User: The target is a bacterial acylphosphatase: MTKRWRIKVRGKVQGVFYRVSTAEKATALGLVGWVKNEPDGSVLLEVEGDDSPLTAFVNWLSEGPPMAVVIGVDQSEIAVLGSEYKFEVRY
The starting design is a 63-residue minibinder: SERERRLHEVIRRFMAEIYRRKAEQGSMTREDFLEALDESVARVAEEDPELAEAFRERVLRDA

In silico complex, binder last:
Amino acid sequence: MTKRWRIKVRGKVQGVFYRVSTAEKATALGLVGWVKNEPDGSVLLEVEGDDSPLTAFVNWLSEGPPMAVVIGVDQSEIAVLGSEYKFEVRY
Amino acid sequence: SERERRLHEVIRRFMAEIYRRKAEQGSMTREDFLEALDESVARVAEEDPELAEAFRERVLRDA
Repeated sequence: MTKRWRIKVRGKVQGVFYRVSTAEKATALGLVGWVKNEPDGSVLLEVEGDDSPLTAFVNWLSEGPPMAVVIGVDQSEIAVLGSEYKFEVRY
Repeated sequence: SERERRLHEVIRRFMAEIYRRKAEQGSMTREDFLEALDESVARVAEEDPELAEAFRERVLRDA
């Protein structure tokens, strides 16, 4: 079943290659959506796909790339868009 | 496109290498990451210099 999550990742997550790593992980899992840096130092993303790949992806977000220090992952379910065909970095 | 597919492949291989080095060393600095990136870009450039440049640009842009 397709779901969409809005997720805020807090910690040392900017300038540590979190966004490029997130995009590659999402793409490898067949997920769509986007990720961006927020002015408050967090990373914000929306991700859409099937339950199993989404669960694997969200579990990875707590680890992140090697230099990241993830303190928290806040997620909420939002409405499916159904209109995206890739996962991309936004600015 | 086949170009974009190739780009994702080289980035994926690079990220796998980064995780492997961290596991071996116990930590990874920004300097370690960038050195590994330079090495990976050089290997790609031996076969496809334009892909190598796109690879470096994508990783650094989306840091």
Where do they meet?

Model: The binder's first helix runs from target E24 to target P66, while its other two helices and its tail gather around target F17, reaching M67 and Y91 as well. The structures and binding effects here are a model's plausible guesses, and none is a measurement.

User: What do I18T and A63L do in the first round?

Model: Predicted binding is much stronger, and this design becomes the reference, the base for further changes. T18 touches target P66 as isoleucine did. A63 lay against target F17, with a backbone hydrogen bond to target R19; L63 rests on target G15 and F17 and bonds backbone to backbone with V16 and F17. The tail may fit that loop better, but neither change can be credited alone.

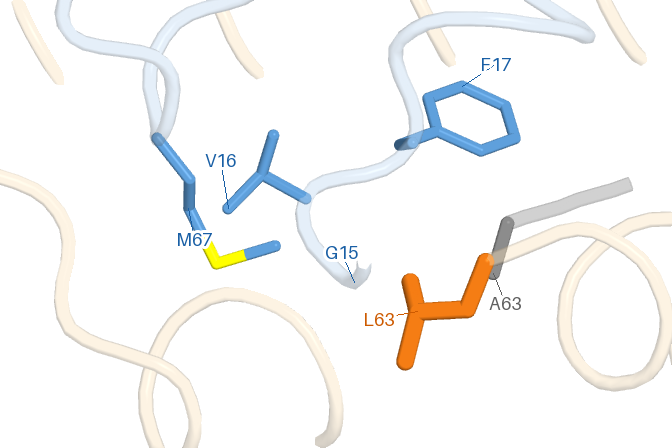
A63L beside target G15, V16, F17 and M67, with the old side chain gray, the new one orange and target residues blue. These views use one predicted model apiece and draw its polar contacts as dashes; the text counts only contacts that most of the models share.

User: What about H8E?

Model: It is expected to hurt badly. H8 hydrogen-bonds to target E24, whereas glutamate finds no lasting partner, probably because the two acids repel. Binder I11, F14 and T18 also lose contacts.

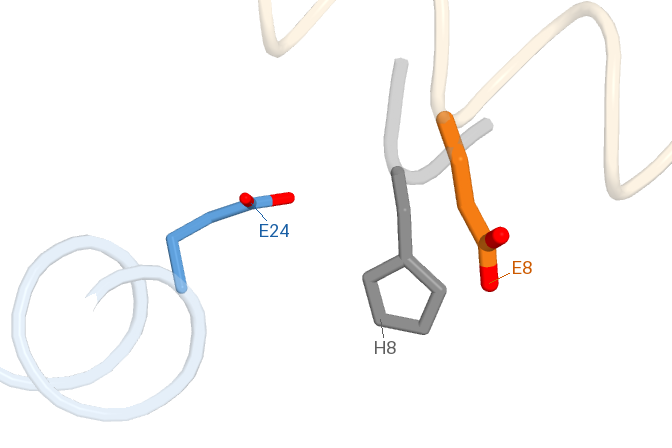
H8E beside target E24.

User: And I11F with M15D?

Model: The pair scores far below the reference. F11 reaches beyond isoleucine's partner, target E24, to F17 and V20. However, M15 lay against target S21 and E24, while D15 only grazes S21, and binder R12 loses its salt bridge to E24. Placing an acid near E24 is one plausible cause.

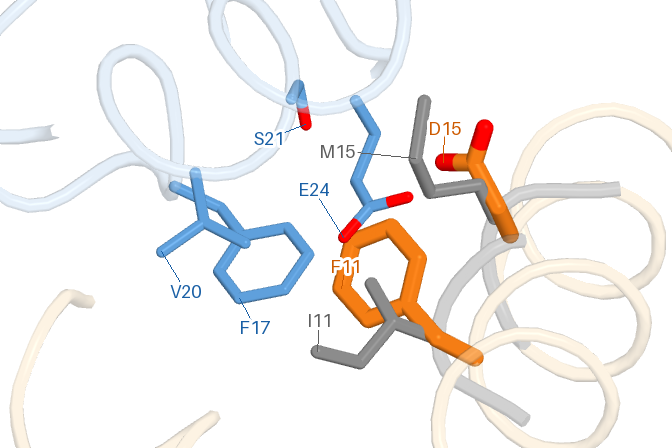
I11F and M15D with target F17, V20, S21 and E24.

User: How do K22Y and F33N fare?

Model: They make a far poorer predicted binder, which cannot be placed reliably on the target. K22 hydrogen-bonded to the backbone of target P66, and F33 nestled against target F17 and M67. Losing either could matter.

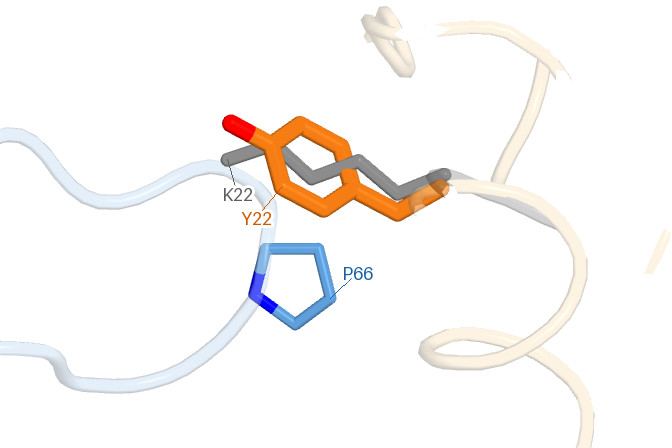
K22Y near target P66, overlaid on the reference's pose.

User: What happens with L63D?

Model: Predicted binding is much weaker. Aspartate hydrogen-bonds to the backbone of target G15 and V16, but gives up leucine's contact with target F17, and binder R30 loses its bond to G15. New polar contacts apparently do not repay what they displace.

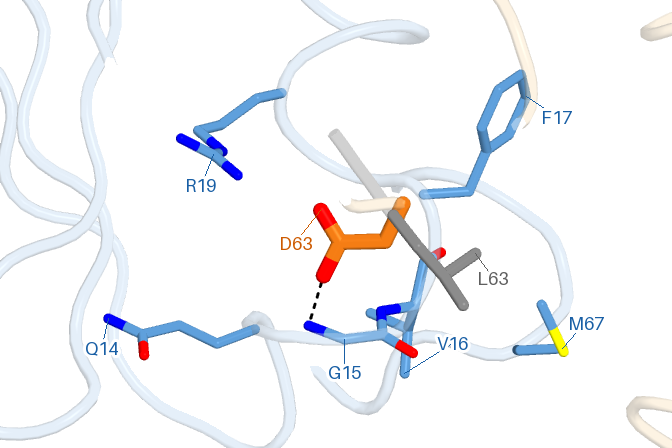
L63D with target Q14, G15, V16, F17, R19 and M67.

User: And M28Y?

Model: It is predicted to be harmful. Tyrosine keeps methionine's contact with target P66 and adds target M67, so the contacts do not explain the decline.

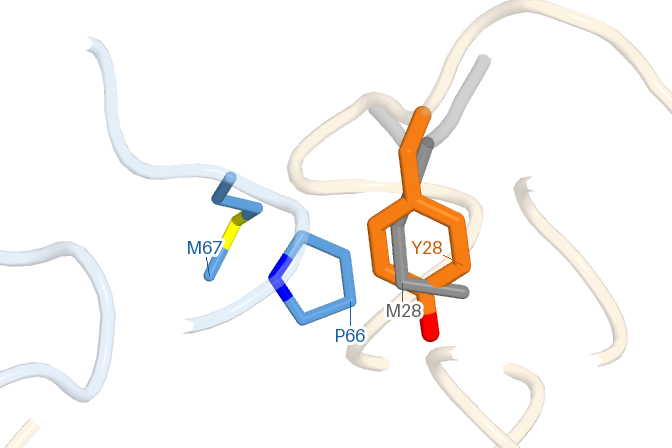
M28Y beside target P66 and M67.

User: What about K22V with T29K?

Model: Together they are expected to hurt greatly, and no dependable complex emerges. T29 only brushed target M67, while valine's side chain cannot reproduce lysine's hydrogen bond to target P66. That points toward K22V, without isolating it.

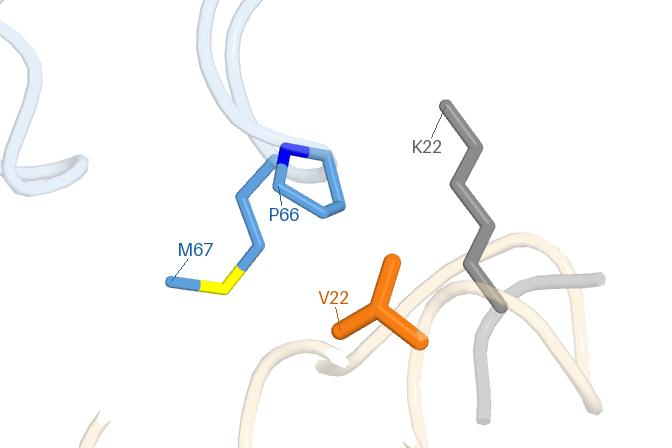
K22V beside target P66 and M67.

User: What does F33Y do?

Model: It scores far below the reference. The ring still meets target F17 and M67, but binder F14 slips off F17, and binder T18 and F28's predecessor M28 both leave target P66. The added hydroxyl may suit this nonpolar cluster poorly and shift the binder.

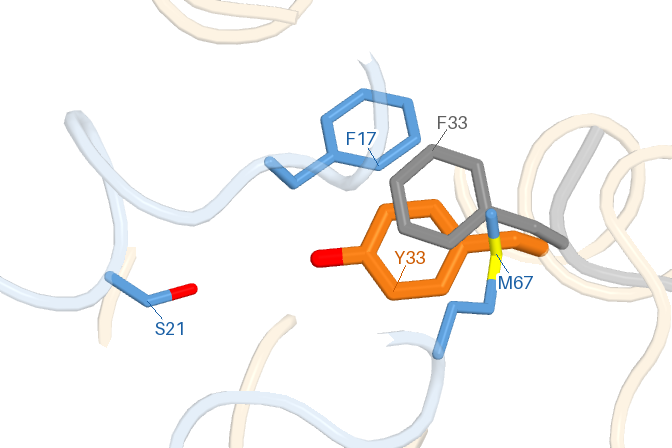
F33Y among target F17, S21 and M67.

User: How about H8N and L63Y?

Model: This is a much poorer predicted binder. N8 only skims target E24 and T27, without histidine's hydrogen bond. Y63 lies on target M67, abandoning leucine's backbone bonds to target V16 and F17. Two separate attachments change, so their shares are unclear.

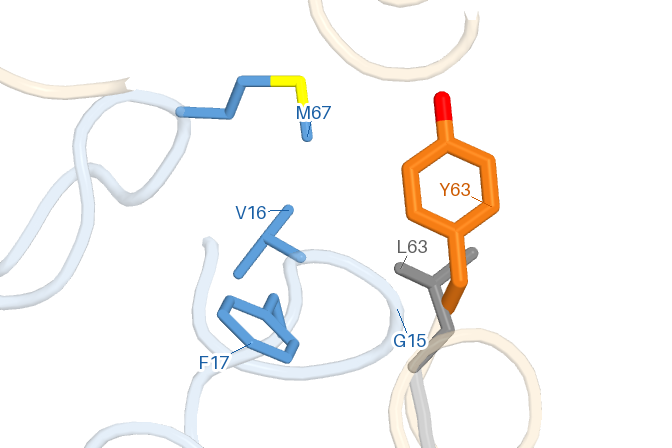
L63Y with target G15, V16, F17 and M67.

User: And S27T with M28F?

Model: The pair is expected to help, and both changes enter the reference. Position 27 has no stable target contact before or after, and F28 sits on target P66 as methionine did. Aromatic rings often stack well on proline, which may contribute. The tail also rearranges, with binder D62 gaining a backbone bond to target F17 as L63 loses one to target V16.

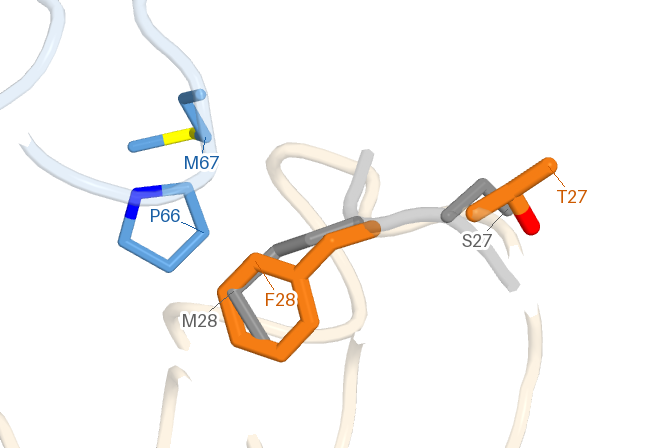
M28F and S27T with target P66 and M67.

User: What comes of I11V?

Model: It is predicted to be harmless, scoring about level, and the reference keeps I11. Valine retains the contact with target E24 but not with V20, suggesting that isoleucine's extra reach is dispensable.

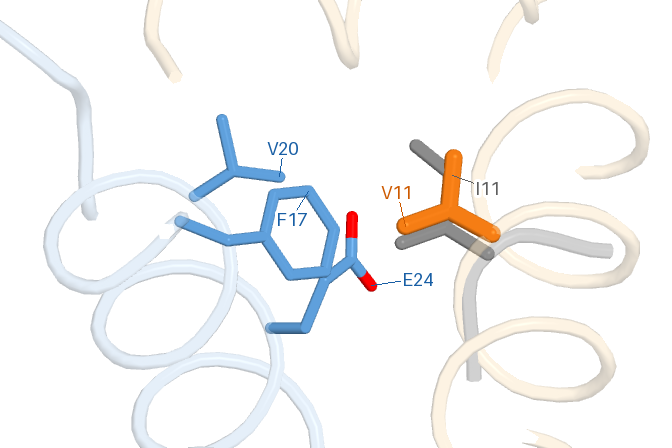
I11V beside target F17, V20 and E24.

User: And Y19D?

Model: Predicted binding is stronger, so D19 joins the reference. Tyrosine hydrogen-bonded to target W60 and the G64 backbone and leaned on P65 and P66; aspartate hardly reaches P66. Binder M15 gains contact with target K25, perhaps because the helix settles differently, but the contacts do not readily explain the gain.

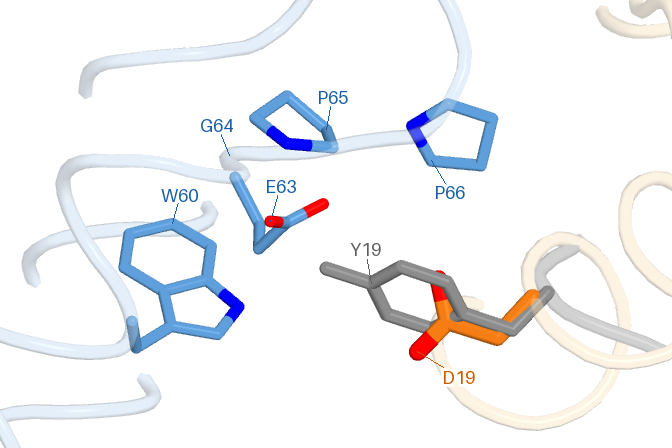
Y19D with target W60, E63, G64, P65 and P66.

User: What does F28V do?

Model: Predicted binding is about unchanged, and F28 stays. Valine also touches target P66, though binder K22 loses its hydrogen bond there. Neither an aromatic ring at 28 nor that bond therefore seems essential.

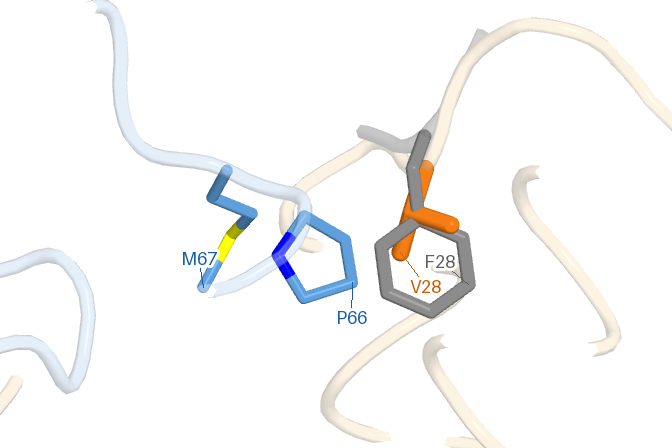
F28V beside target P66 and M67.

User: How do R3L and T18I fare?

Model: They score far below the reference, with no trustworthy placement. R3 had no regular target partner, and T18 touched target P66, as isoleucine did in the starting design. Those contacts leave the result unexplained.

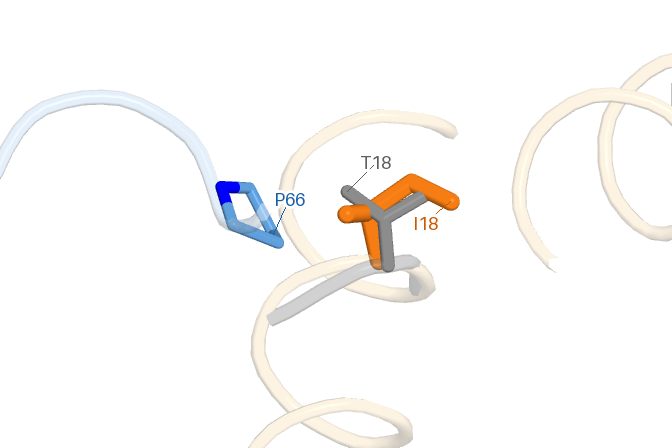
T18I near target P66, overlaid on the reference's pose.

User: What about R30D?

Model: It is predicted to be very harmful. Arginine donates a hydrogen bond to the backbone of target G15, which aspartate's side chain cannot do; D30 rests against target M67 instead. Binder R58, R61 and D62 lose contacts too, so R30 may help position the third helix.

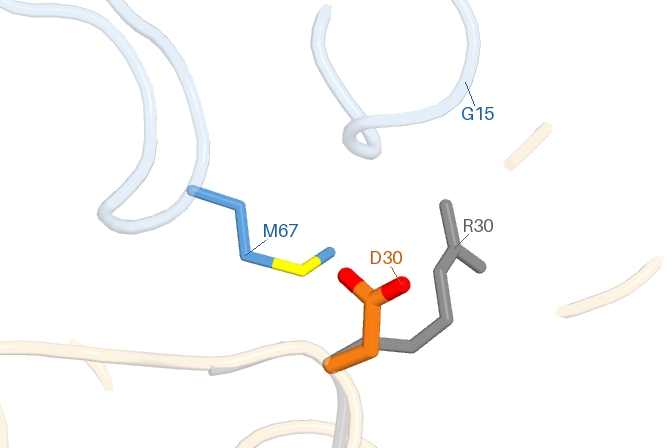
R30D beside target G15 and M67.

User: And I11R with F14H?

Model: Expected binding is far weaker, and the binder's position becomes uncertain. I11 lay against target V20 and E24, and F14 against target F17. More polar side chains probably cover the greasy F17 and V20 surface poorly, even with an acid nearby for arginine.

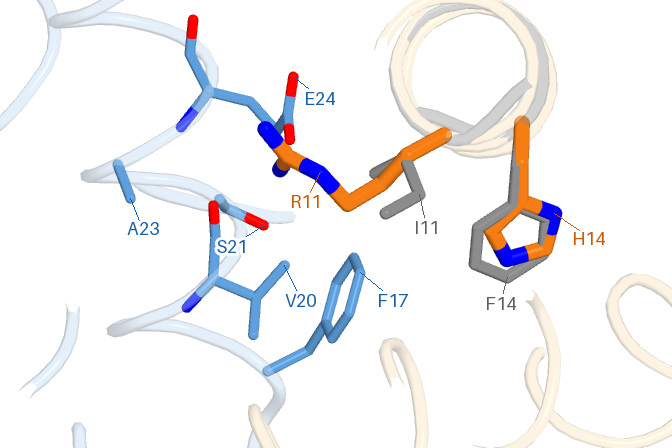
I11R and F14H near target F17, V20, S21, A23 and E24, overlaid on the reference's pose.

User: What happens with M15R and R30Y?

Model: They are expected to hurt severely, leaving no convincing bound arrangement. M15 spanned target S21, E24 and K25, where arginine might be repelled by the lysine. R30Y also removes the arginine that bonded to target G15, so either change could be responsible.

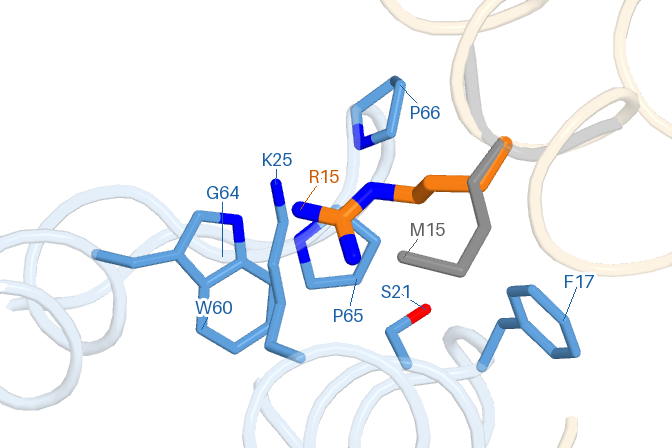
M15R near target residues including S21, K25 and W60, overlaid on the reference's pose.

User: And R12V with K22L?

Model: The result is a far poorer predicted binder whose placement is unresolved. These nonpolar side chains can supply neither R12's salt bridge to target E24 nor K22's hydrogen bond to target P66, which may account for it.

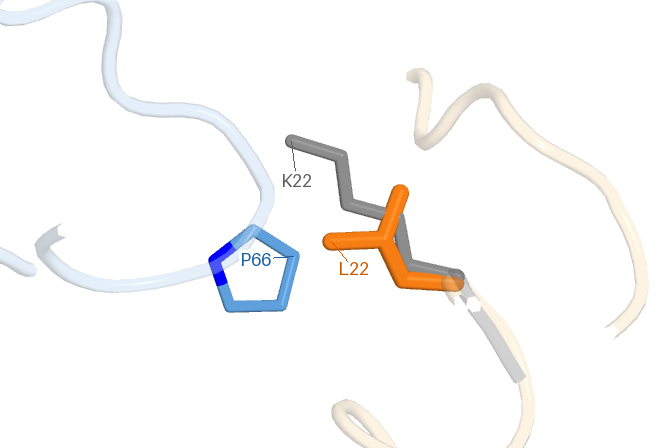
K22L near target P66, overlaid on the reference's pose.

User: What do H8R and M15D do?

Model: They score far below the reference and give no reliable structure of the complex. H8 and M15 both met target E24. Arginine may not reproduce histidine's hydrogen-bond geometry, and aspartate may repel that acid.

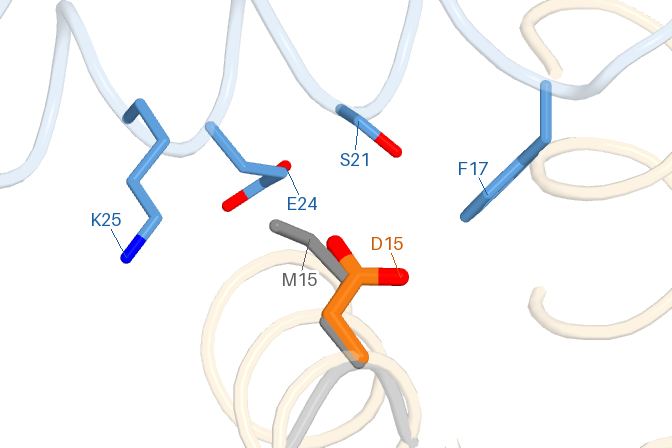
M15D near target F17, S21, E24 and K25, overlaid on the reference's pose.

User: Which design is best overall?

Model: The one carrying I18T, Y19D, S27T, M28F and A63L, which has a confidently modelled interface and far stronger predicted binding than the start: SERERRLHEVIRRFMAETDRRKAEQGTFTREDFLEALDESVARVAEEDPELAEAFRERVLRDL

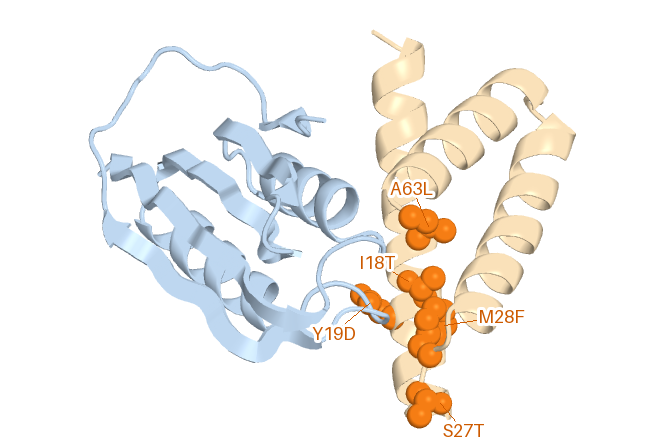
The final complex, with the target pale blue, the binder pale orange and side chains that differ from the start as orange spheres.

User: What does this target want from a binder?

Model: The predictions favor nonpolar cover for target F17, V20 and M67, supplied by binder I11, F14, F33 and V59, with valine tolerated at 11. Around target E24, they favor a hydrogen-bonding histidine at 8, accompanied by positive R12 and uncharged M15. The target's backbone from G15 to V20 takes hydrogen bonds from binder R30 and D62, with leucine alongside at 63. Target P66 is surrounded by binder T18, K22 and either phenylalanine or valine at 28, while aspartate is preferred to tyrosine at 19. Support for R12, F14, M15, T18 and K22 comes only from paired changes, and V59 and D62 are never varied.

The predictions argue against acids at binder positions 8, 30, 63 and probably 15, and against tyrosine at 28 or 33. They also caution against chasing extra contacts, since a side chain can touch more of this target and still give a poorer predicted binder.